# Fitting an antibody to a RelE/ParE family toxin

A surface that mixes oily and charged side chains asks two things of a binder: cover the hydrocarbon, and compensate any charge that loses its water. This site on a type II toxin-antitoxin system RelE/ParE family toxin from Flavobacteriales posed that problem, with leucines and acidic residues sharing helices, and arginines on nearby strands.

The target sequence: MRIEWRDKALEELQGIYDYIYIKSPQNAENMLNEILALAESLVDFPFKFPKEPYYNQDNTRFAIKWSYKMIYRVEKERIIIVRVFDCRQNPNKLQK

The starting antibody Fv: VH: QVQLQESGPGLVKPSQTLSLTCSFSGFSLSTSEVDVGWIRQPSGKGLEWLAYIRYDGSTVYNPSLKSRLTISKDTSKNQVSLKITSVTAADTAVYFCARLTNKGFDYWGQGTLVTVSS VL: DIQMTQSTSSLSASVGDRVTITCRASQRIFFNLAWYQQKPGKAVKLLIYYASRLHSGVPSRFSGSGSGTDYTLTISSLQQEDFATYFCQQDRSSTFTFGQGTKLEIK

In silico complex, binder last:
């Protein structure tokens, strides 16, 4: 099973990385490594994390690491990382 | 232990079809986590990715070469094959097969030289 | 297609040196970058994936960094076995492209 990243998820993760990097390059690298490790862990147990309530689809799930929420979709041969954002932000940011 | 080995004709005449076989051990294409791909390297030049094939038989090709490439598998023999039609001197290279995962091409064969010459 | 450029085709260095090899993408690729080591007569080895993650069994003297379009592979203290050609590769798109390679030679 392959992990793919949607462009919006990559842009969001890059933005988080860049923001942290200003204050601490080491903390930015630690954040990135942990988020990538979380994404890699989905291959073993794709459904271990809860269904995402706004999407309300059995195959769309979310995982949390620190204050960051990762939304992903499980497909037959791949897992698609759809979003990565800071949960402390306004919940209305999930609206497209 | 993951191992891959290429076999090919060594010498092919221009305009003919080049056929390559990758034999591998230590993994199976029956898993959804791994694919097998082909990469080539002309003498003194860089690497060029050609194609990969998944366990379900789906294929992805380098767009610049797609019309001449065919990748296929024999899961029961742990083999993947590549054909390149209408070869020219530009197809002279060392050809590698490699295992593809979400981390990249993590295990490679040693390569096989193919020379296109009349 | 995303082109990968390794502007330096060869470097000369001595055992114990700190070496940096650069790679630039024609457009933004973030962490979707891998580094490979090639030695004559040997199988190519994956060193770094996701721009900065060490592949299993790779010595800790290797490190990768970079973001956006500019990436580096660093060898903190060069060993005799590290003289090889190094390639970067992008997987941001479904089509993979490699840099031209940087040959690391004994000074």
């Amino acid at each position: 099973m392959r992990i793919e990243w949607r462009d919006k998820a990559l842009e969001e993760l890059q933005g988080i990385y860049d923001y942290i990097y200003i204050k601490s390059p080491q903390n930015a690298e630690n954040m990135l490594n942990e988020i990538l490790a979380l994404a890699e862990s989905l291959v073993d147990f794709p459904f271990k994390f809860p269904k995402e309530p706004y999407y309300n689809q059995d195959n769309t799930r979310f995982a949390i690491k620190w204050s960051y929420k990762m939304i992903y979709r499980v497909e037959k041969e791949r897992i698609i990382i759809v979003r990565v954002f800071d949960c402390r932000q306004n919940p209305n940011k999930l609206q497209k | 232990q993951v191992q891959l080995q290429e076999s090919g004709p060594g010498l092919v005449k221009p305009s003919q079809t080049l056929s390559l076989t990758c034999s591998f051990s230590g993994f199976s294409l029956s898993t959804s986590e791994v694919d097998v791909g082909w990469i080539r390297q002309p003498s003194g030049k860089g690497l060029e990715w050609l194609a990969y094939i998944r366990y379900d038989g789906s294929t992805v090709y380098n767009p610049s070469l797609k019309s001449r490439l065919t990748i296929s598998k024999d899961t029961s023999k742990n083999q993947v094959s590549l054909k390149i039609t209408s070869v020219t001197a530009a197809d002279t290279a060392v050809y590698f097969c490699a295992r593809l995962t979400n981390k990249g091409f993590d295990y490679w064969g040693q390569g096989t030289l193919v020379t296109v010459s009349s | 297609d995303i082109q990968m450029t390794q502007s330096t085709s060869s470097l000369s260095a001595s055992v114990g040196d700190r070496v940096t090899i650069t790679c630039r993408a024609s457009q933004r690729i973030f962490f979707n970058l891998a580094w490979y080591q090639q030695k004559p007569g040997k199988a190519v080895k994956l060193l770094i994936y996701y721009a900065s993650r060490l592949h299993s069994g790779v010595p800790s003297r290797f490190s990768g960094s970079g973001s956006g379009t500019d990436y580096t592979l660093t060898i903190s203290s060069l060993q005799q076995e590290d003289f090889a050609t190094y390639f970067c590769q992008q997987d941001r798109s479904s089509t993979f492209t490699f840099g031209q390679g940087t040959k690391l030679e004994i000074k």

Every structure and binding verdict here came from prediction, not measurement. Binder residues carry a VH or VL label, and all others belong to the target. Numbering runs sequentially along each chain.

## Round 1: S to Y at VH position 58

Compared with the starting design, S to Y at position 58 in CDR-H2 produced looser predicted binding. A small side chain became a bulky ring, but neither design could be placed reliably on the toxin, so contacts offered no explanation. The starting design remained the current lead.

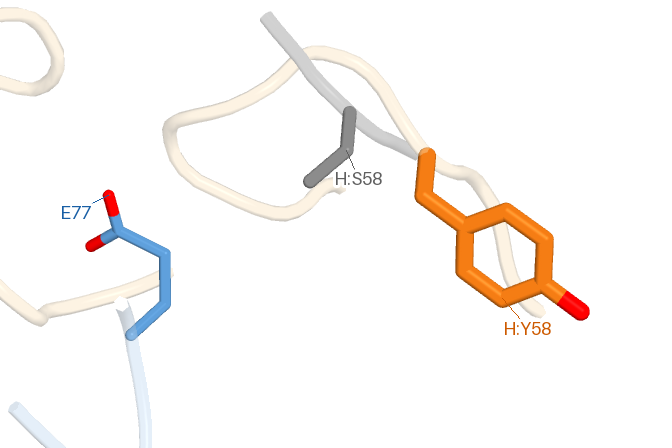
S to Y at VH position 58 near target E77, with the old side chain gray, the new one orange and the target blue. Each close-up shows one of several predicted models, with close polar atoms joined by dashes; the text goes by what most predictions agree on, which may be fewer bonds.

## Round 2: Swaps at VH 32, VH 102 and VL 50

Scoring S to D at VH position 32, N to S at VH position 102 and Y to R at VL position 50 together suggested poorer binding. These changes to CDR-H1, CDR-H3 and CDR-L2 again yielded no trustworthy complex. None could be blamed individually, and all were dropped.

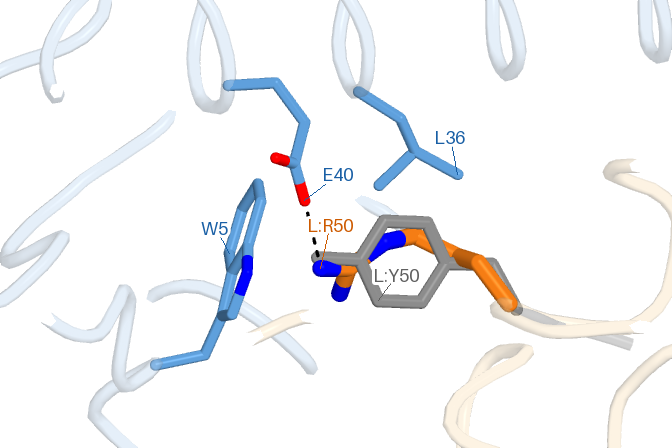
Y to R at VL position 50, with target W5, L36 and E40.

## Round 3: D to S at VH position 56

With D to S at position 56 in CDR-H2, the computed verdict was a large improvement. The antibody now had a well-defined placement, in which VH S56 rested against target E77 and hydrogen-bonded to it. Aspartate had probably repelled that glutamate, whereas a neutral hydroxyl could donate a bond to it. This became the current lead.

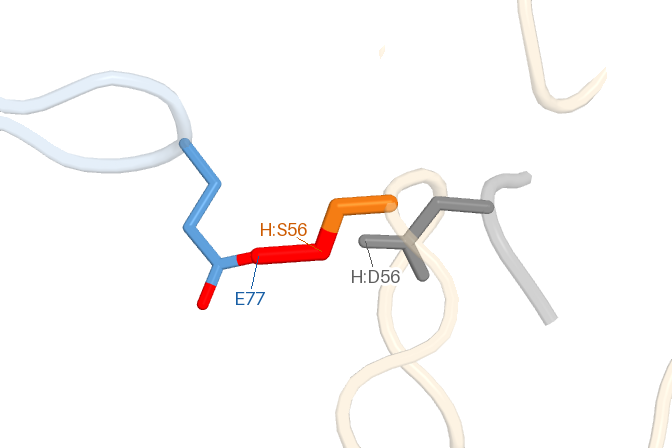
D to S at VH position 56, beside target E77.

## Round 4: S to T at VH position 56

Against the current lead, S to T at position 56 gave about equivalent predicted binding. Threonine kept both the hydrogen bond and the packing with E77, suggesting that the hydroxyl mattered and the extra methyl added little. Serine stayed.

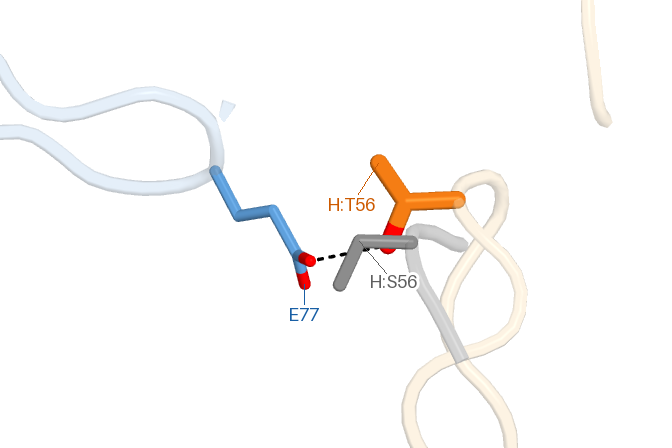
S to T at VH position 56, beside target E77.

## Round 5: D to L at VH position 35

Modelling D to L at position 35 in CDR-H1 pointed to far poorer binding. VH D35 had formed a salt bridge with R2, on a target strand, and with leucine the complex became uncertain. A hydrocarbon cannot balance arginine's charge, which plausibly explained the loss. Aspartate was retained.

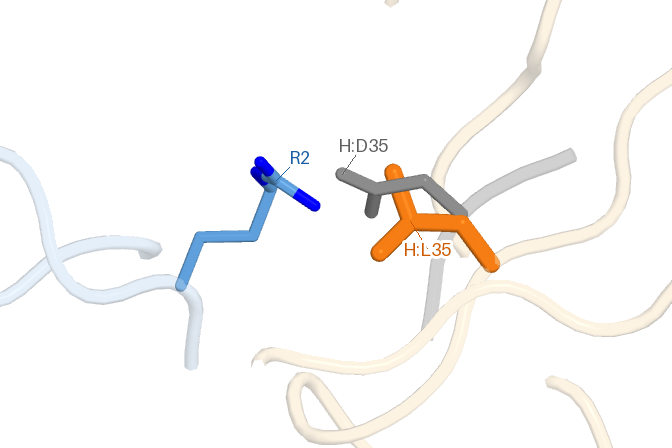
D to L at VH position 35, with target R2.

## Round 6: Swaps at VH 56, 60 and 102

When S to D at position 56, V to T at position 60 and N to Q at position 102 were introduced, the prediction was a large impairment. VH D56 lost hold of E77, as did VH R54 and VH S58, while VH L100 parted from R2. VH position 60 made no lasting contact either way.

VH Q102 still touched R2 and bonded to the I3 backbone, but no longer packed against I3. New packing between VL R53 and L36 did not compensate. The restored negative charge was a likely culprit, given round 3, though the other swaps may have contributed. All three were discarded.

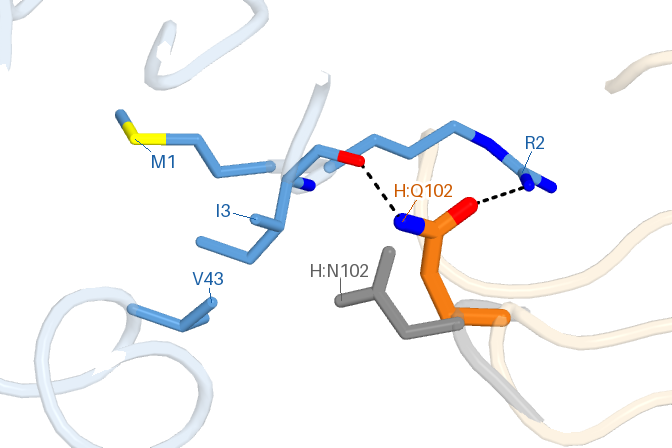
N to Q at VH position 102, with target M1, R2, I3 and V43.

## Round 7: D to G at VH position 35

Relative to the current lead, D to G at position 35 produced far looser modelled binding. The carboxylate that had paired with R2 was gone, and no dependable placement emerged. Since tiny glycine and bulky leucine both fared badly, lost charge seemed a better explanation than size. Aspartate stayed again.

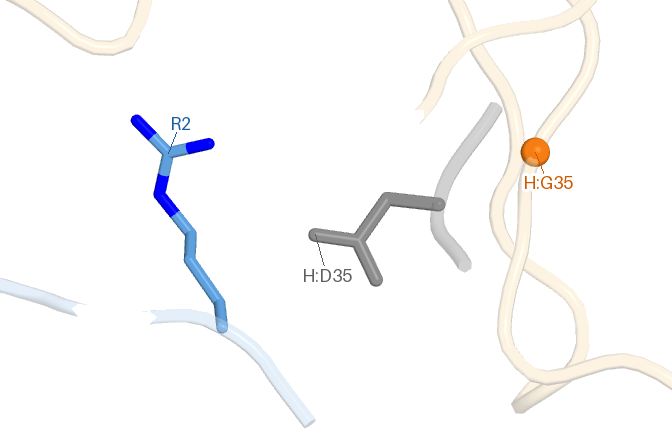
D to G at VH position 35, with target R2.

## Round 8: Swaps at VH 56, VH 100 and VL 53

Scoring S to H at VH position 56, L to D at VH position 100 and R to M at VL position 53 suggested much poorer binding. Previously, VH S56 had bonded to E77, VH L100 had leaned on R2, and VL R53 had grazed N33 and L36. The variant could not be positioned with confidence. Losing the hydroxyl or the leucine's packing might have hurt, but the effects were inseparable, and the set was dropped.

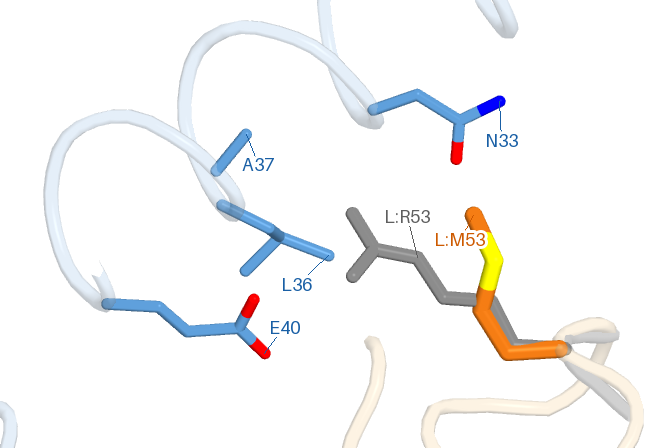
R to M at VL position 53, overlaid on the earlier design's pose, with target N33, L36, A37 and E40.

## Round 9: N to Y at VH position 102

Once N to Y at position 102 entered CDR-H3, the predicted verdict was improvement. Asparagine had packed against R2 and I3 and bonded to the I3 backbone. Tyrosine kept that packing and reached E40 and V43, while a backbone-to-backbone bond with M1 replaced the bond to I3.

Elsewhere, VL Y49 gained packing and a hydrogen bond with E40, VL R53 settled against L36, and VH R54 no longer sat close to the like-charged R2. The larger ring seemed to bridge strand and helix, seating the antibody better. The swap was carried forward.

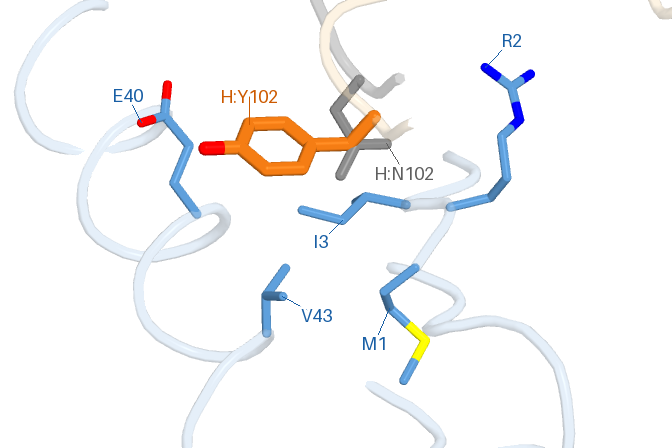
N to Y at VH position 102, with target M1, R2, I3, E40 and V43.

## Round 10: R to Y at VL position 92

Compared with the current lead, R to Y at position 92 in CDR-L3 gave far looser predicted binding. Arginine had made a salt bridge with D7 and lain against L10, and the variant had no convincing placement. With its neighbours as they were, a neutral ring apparently could not make up for that charge pair. The current lead stood.

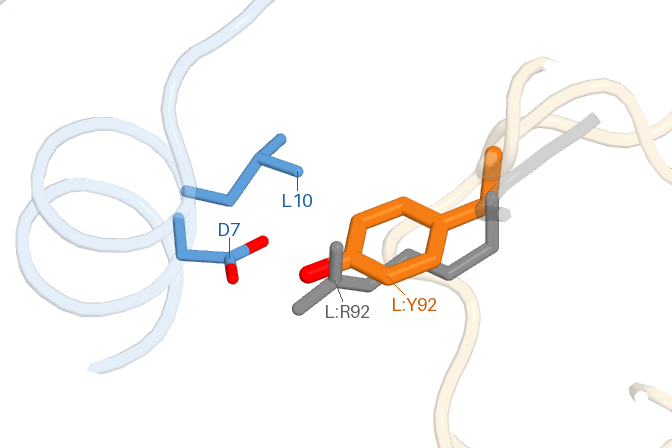
R to Y at VL position 92, overlaid on the earlier design's pose, with target D7 and L10.

## Round 11: E to K at VH position 33

Modelling E to K at position 33 in CDR-H1 suggested better binding. Both residues made the same backbone-to-backbone hydrogen bond with M1, so that contact did not explain the gain. The charge reversal may have suited a site rich in acidic residues. Lysine joined the current lead.

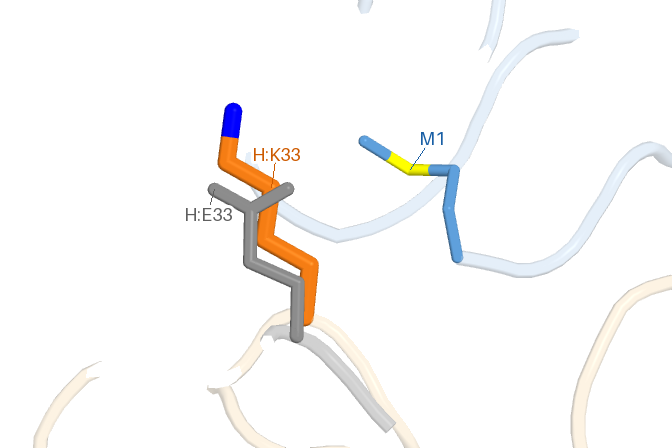
E to K at VH position 33, with target M1.

## Round 12: T to I at VH position 31

With T to I at position 31 in CDR-H1, the computed verdict was essentially no change. Neither residue engaged the toxin consistently, so the added hydrocarbon probably had nothing to cover. Threonine remained.

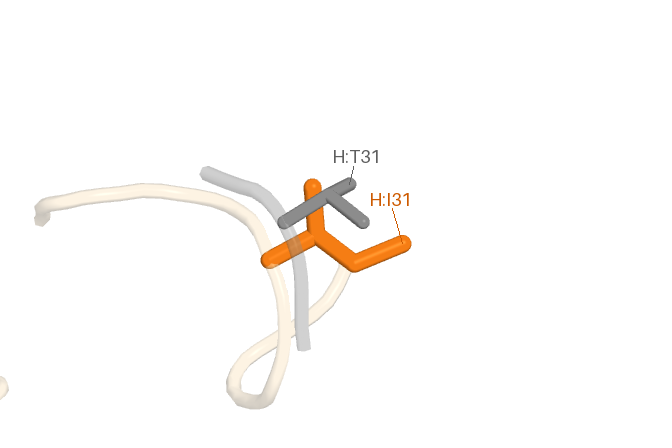
T to I at VH position 31, with no target residue near enough to draw.

## Round 13: Swaps at VH 60, VL 30 and VL 96

Together, V to T at VH position 60, F to Y at VL position 30 and F to I at VL position 96 produced much looser predicted binding than the current lead. In CDR-L1, VL F30 had covered target L13, Q14, Y17 and L32, whereas tyrosine reached only L10. VL I96 lost the phenylalanine's contact with R2, and VH position 60 remained disengaged.

VL F31 gained L13 and VL R92 bonded to the W5 backbone, but VH Y55 let go of K76 and E77, and VH T101 lost its bond to R2. Reduced aromatic packing was a plausible cause, though no swap was isolated. None was kept.

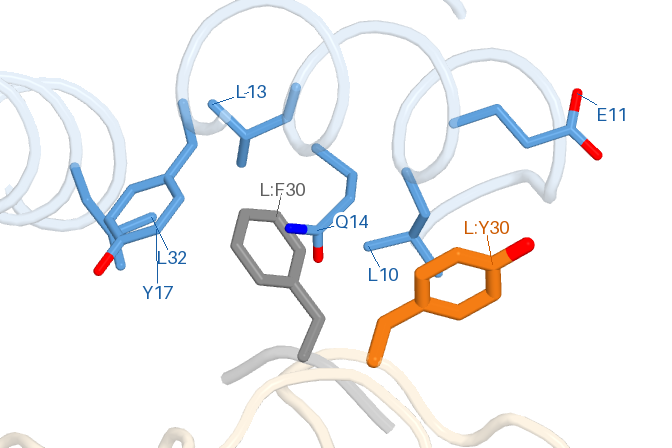
F to Y at VL position 30, with target L10, E11, L13, Q14, Y17 and L32.

## Round 14: Swaps at VH 59, VL 32 and VL 92

Scoring T to A at VH position 59, N to L at VL position 32 and R to Y at VL position 92 suggested better binding. VL L32 pressed against L10, which asparagine had only brushed. VL Y92 also packed against L10 and replaced the D7 salt bridge with a hydrogen bond. Neither residue at VH position 59 made a persistent contact.

Nearby, VL R28 traded Q14 and D18 for a salt bridge with E11, and VL F30 gained L10 and E11. VH R54 lost a salt bridge with E4. The same tyrosine had fared badly alone in round 10, so context mattered. Leucine perhaps completed a hydrophobic cluster around L10, although VH A59 and VH K33 were also new since then. All three swaps were kept.

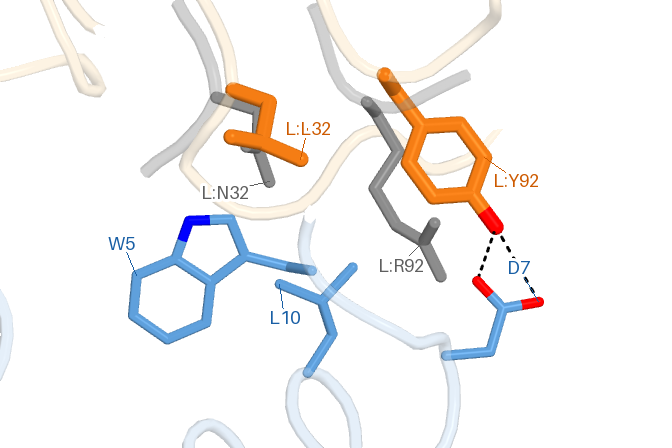
R to Y at VL position 92 and N to L at VL position 32, with target W5, D7 and L10.

## Round 15: S to N at VH position 58

When S to N at position 58 was introduced, the prediction was about no change. Serine's hydrogen bond to E77 gave way to a glancing contact, and VH K33 lost its packing against M1. Other CDR-H2 contacts with E77 may have cushioned the loss. Serine stayed.

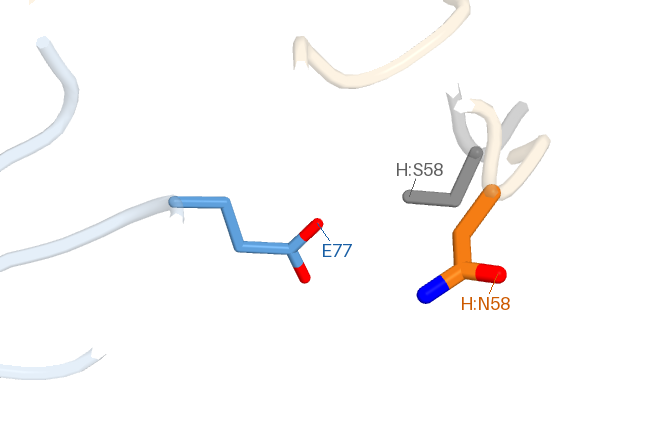
S to N at VH position 58, with target E77.

## The accumulated swaps

The round 14 design was the overall best, with far better predicted binding than the start. It carried VH K33, VH S56, VH A59, VH Y102, VL L32 and VL Y92.

Its sequence: VH: QVQLQESGPGLVKPSQTLSLTCSFSGFSLSTSKVDVGWIRQPSGKGLEWLAYIRYSGSAVYNPSLKSRLTISKDTSKNQVSLKITSVTAADTAVYFCARLTYKGFDYWGQGTLVTVSS VL: DIQMTQSTSSLSASVGDRVTITCRASQRIFFLLAWYQQKPGKAVKLLIYYASRLHSGVPSRFSGSGSGTDYTLTISSLQQEDFATYFCQQDYSSTFTFGQGTKLEIK

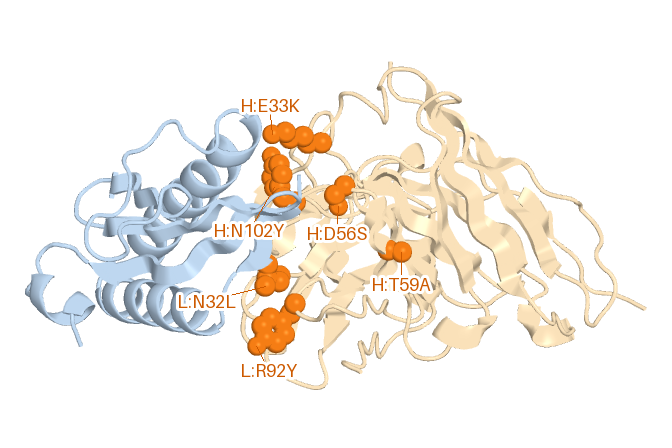
The final complex, with the target pale blue, the binder pale orange and side chains that differ from the start as orange spheres.

## What this target wants from a binder

At the E77 loop, the predictions favored a small hydroxyl side chain at VH position 56, supported by VH R54 and VH Y55. Between strand and helix, they favored tyrosine at VH position 102, spanning I3, E40 and V43. They also preferred lysine to glutamate at VH position 33, and aspartate at VH position 35, although R2's salt bridge in the final model came from VL D91.

Around L10, the favored design offered a hydrophobic cover of VL F30, VL F31, VL L32 and VL Y92. Charged partners flanked it, with VL R28 meeting E11 and VL R53 meeting E40.

The predictions argued against placing an acid beside E77, removing the one at VH position 35, or giving up VL R92 without accompanying changes. Less directly, they favored leaving VL F30 and VL F96 intact.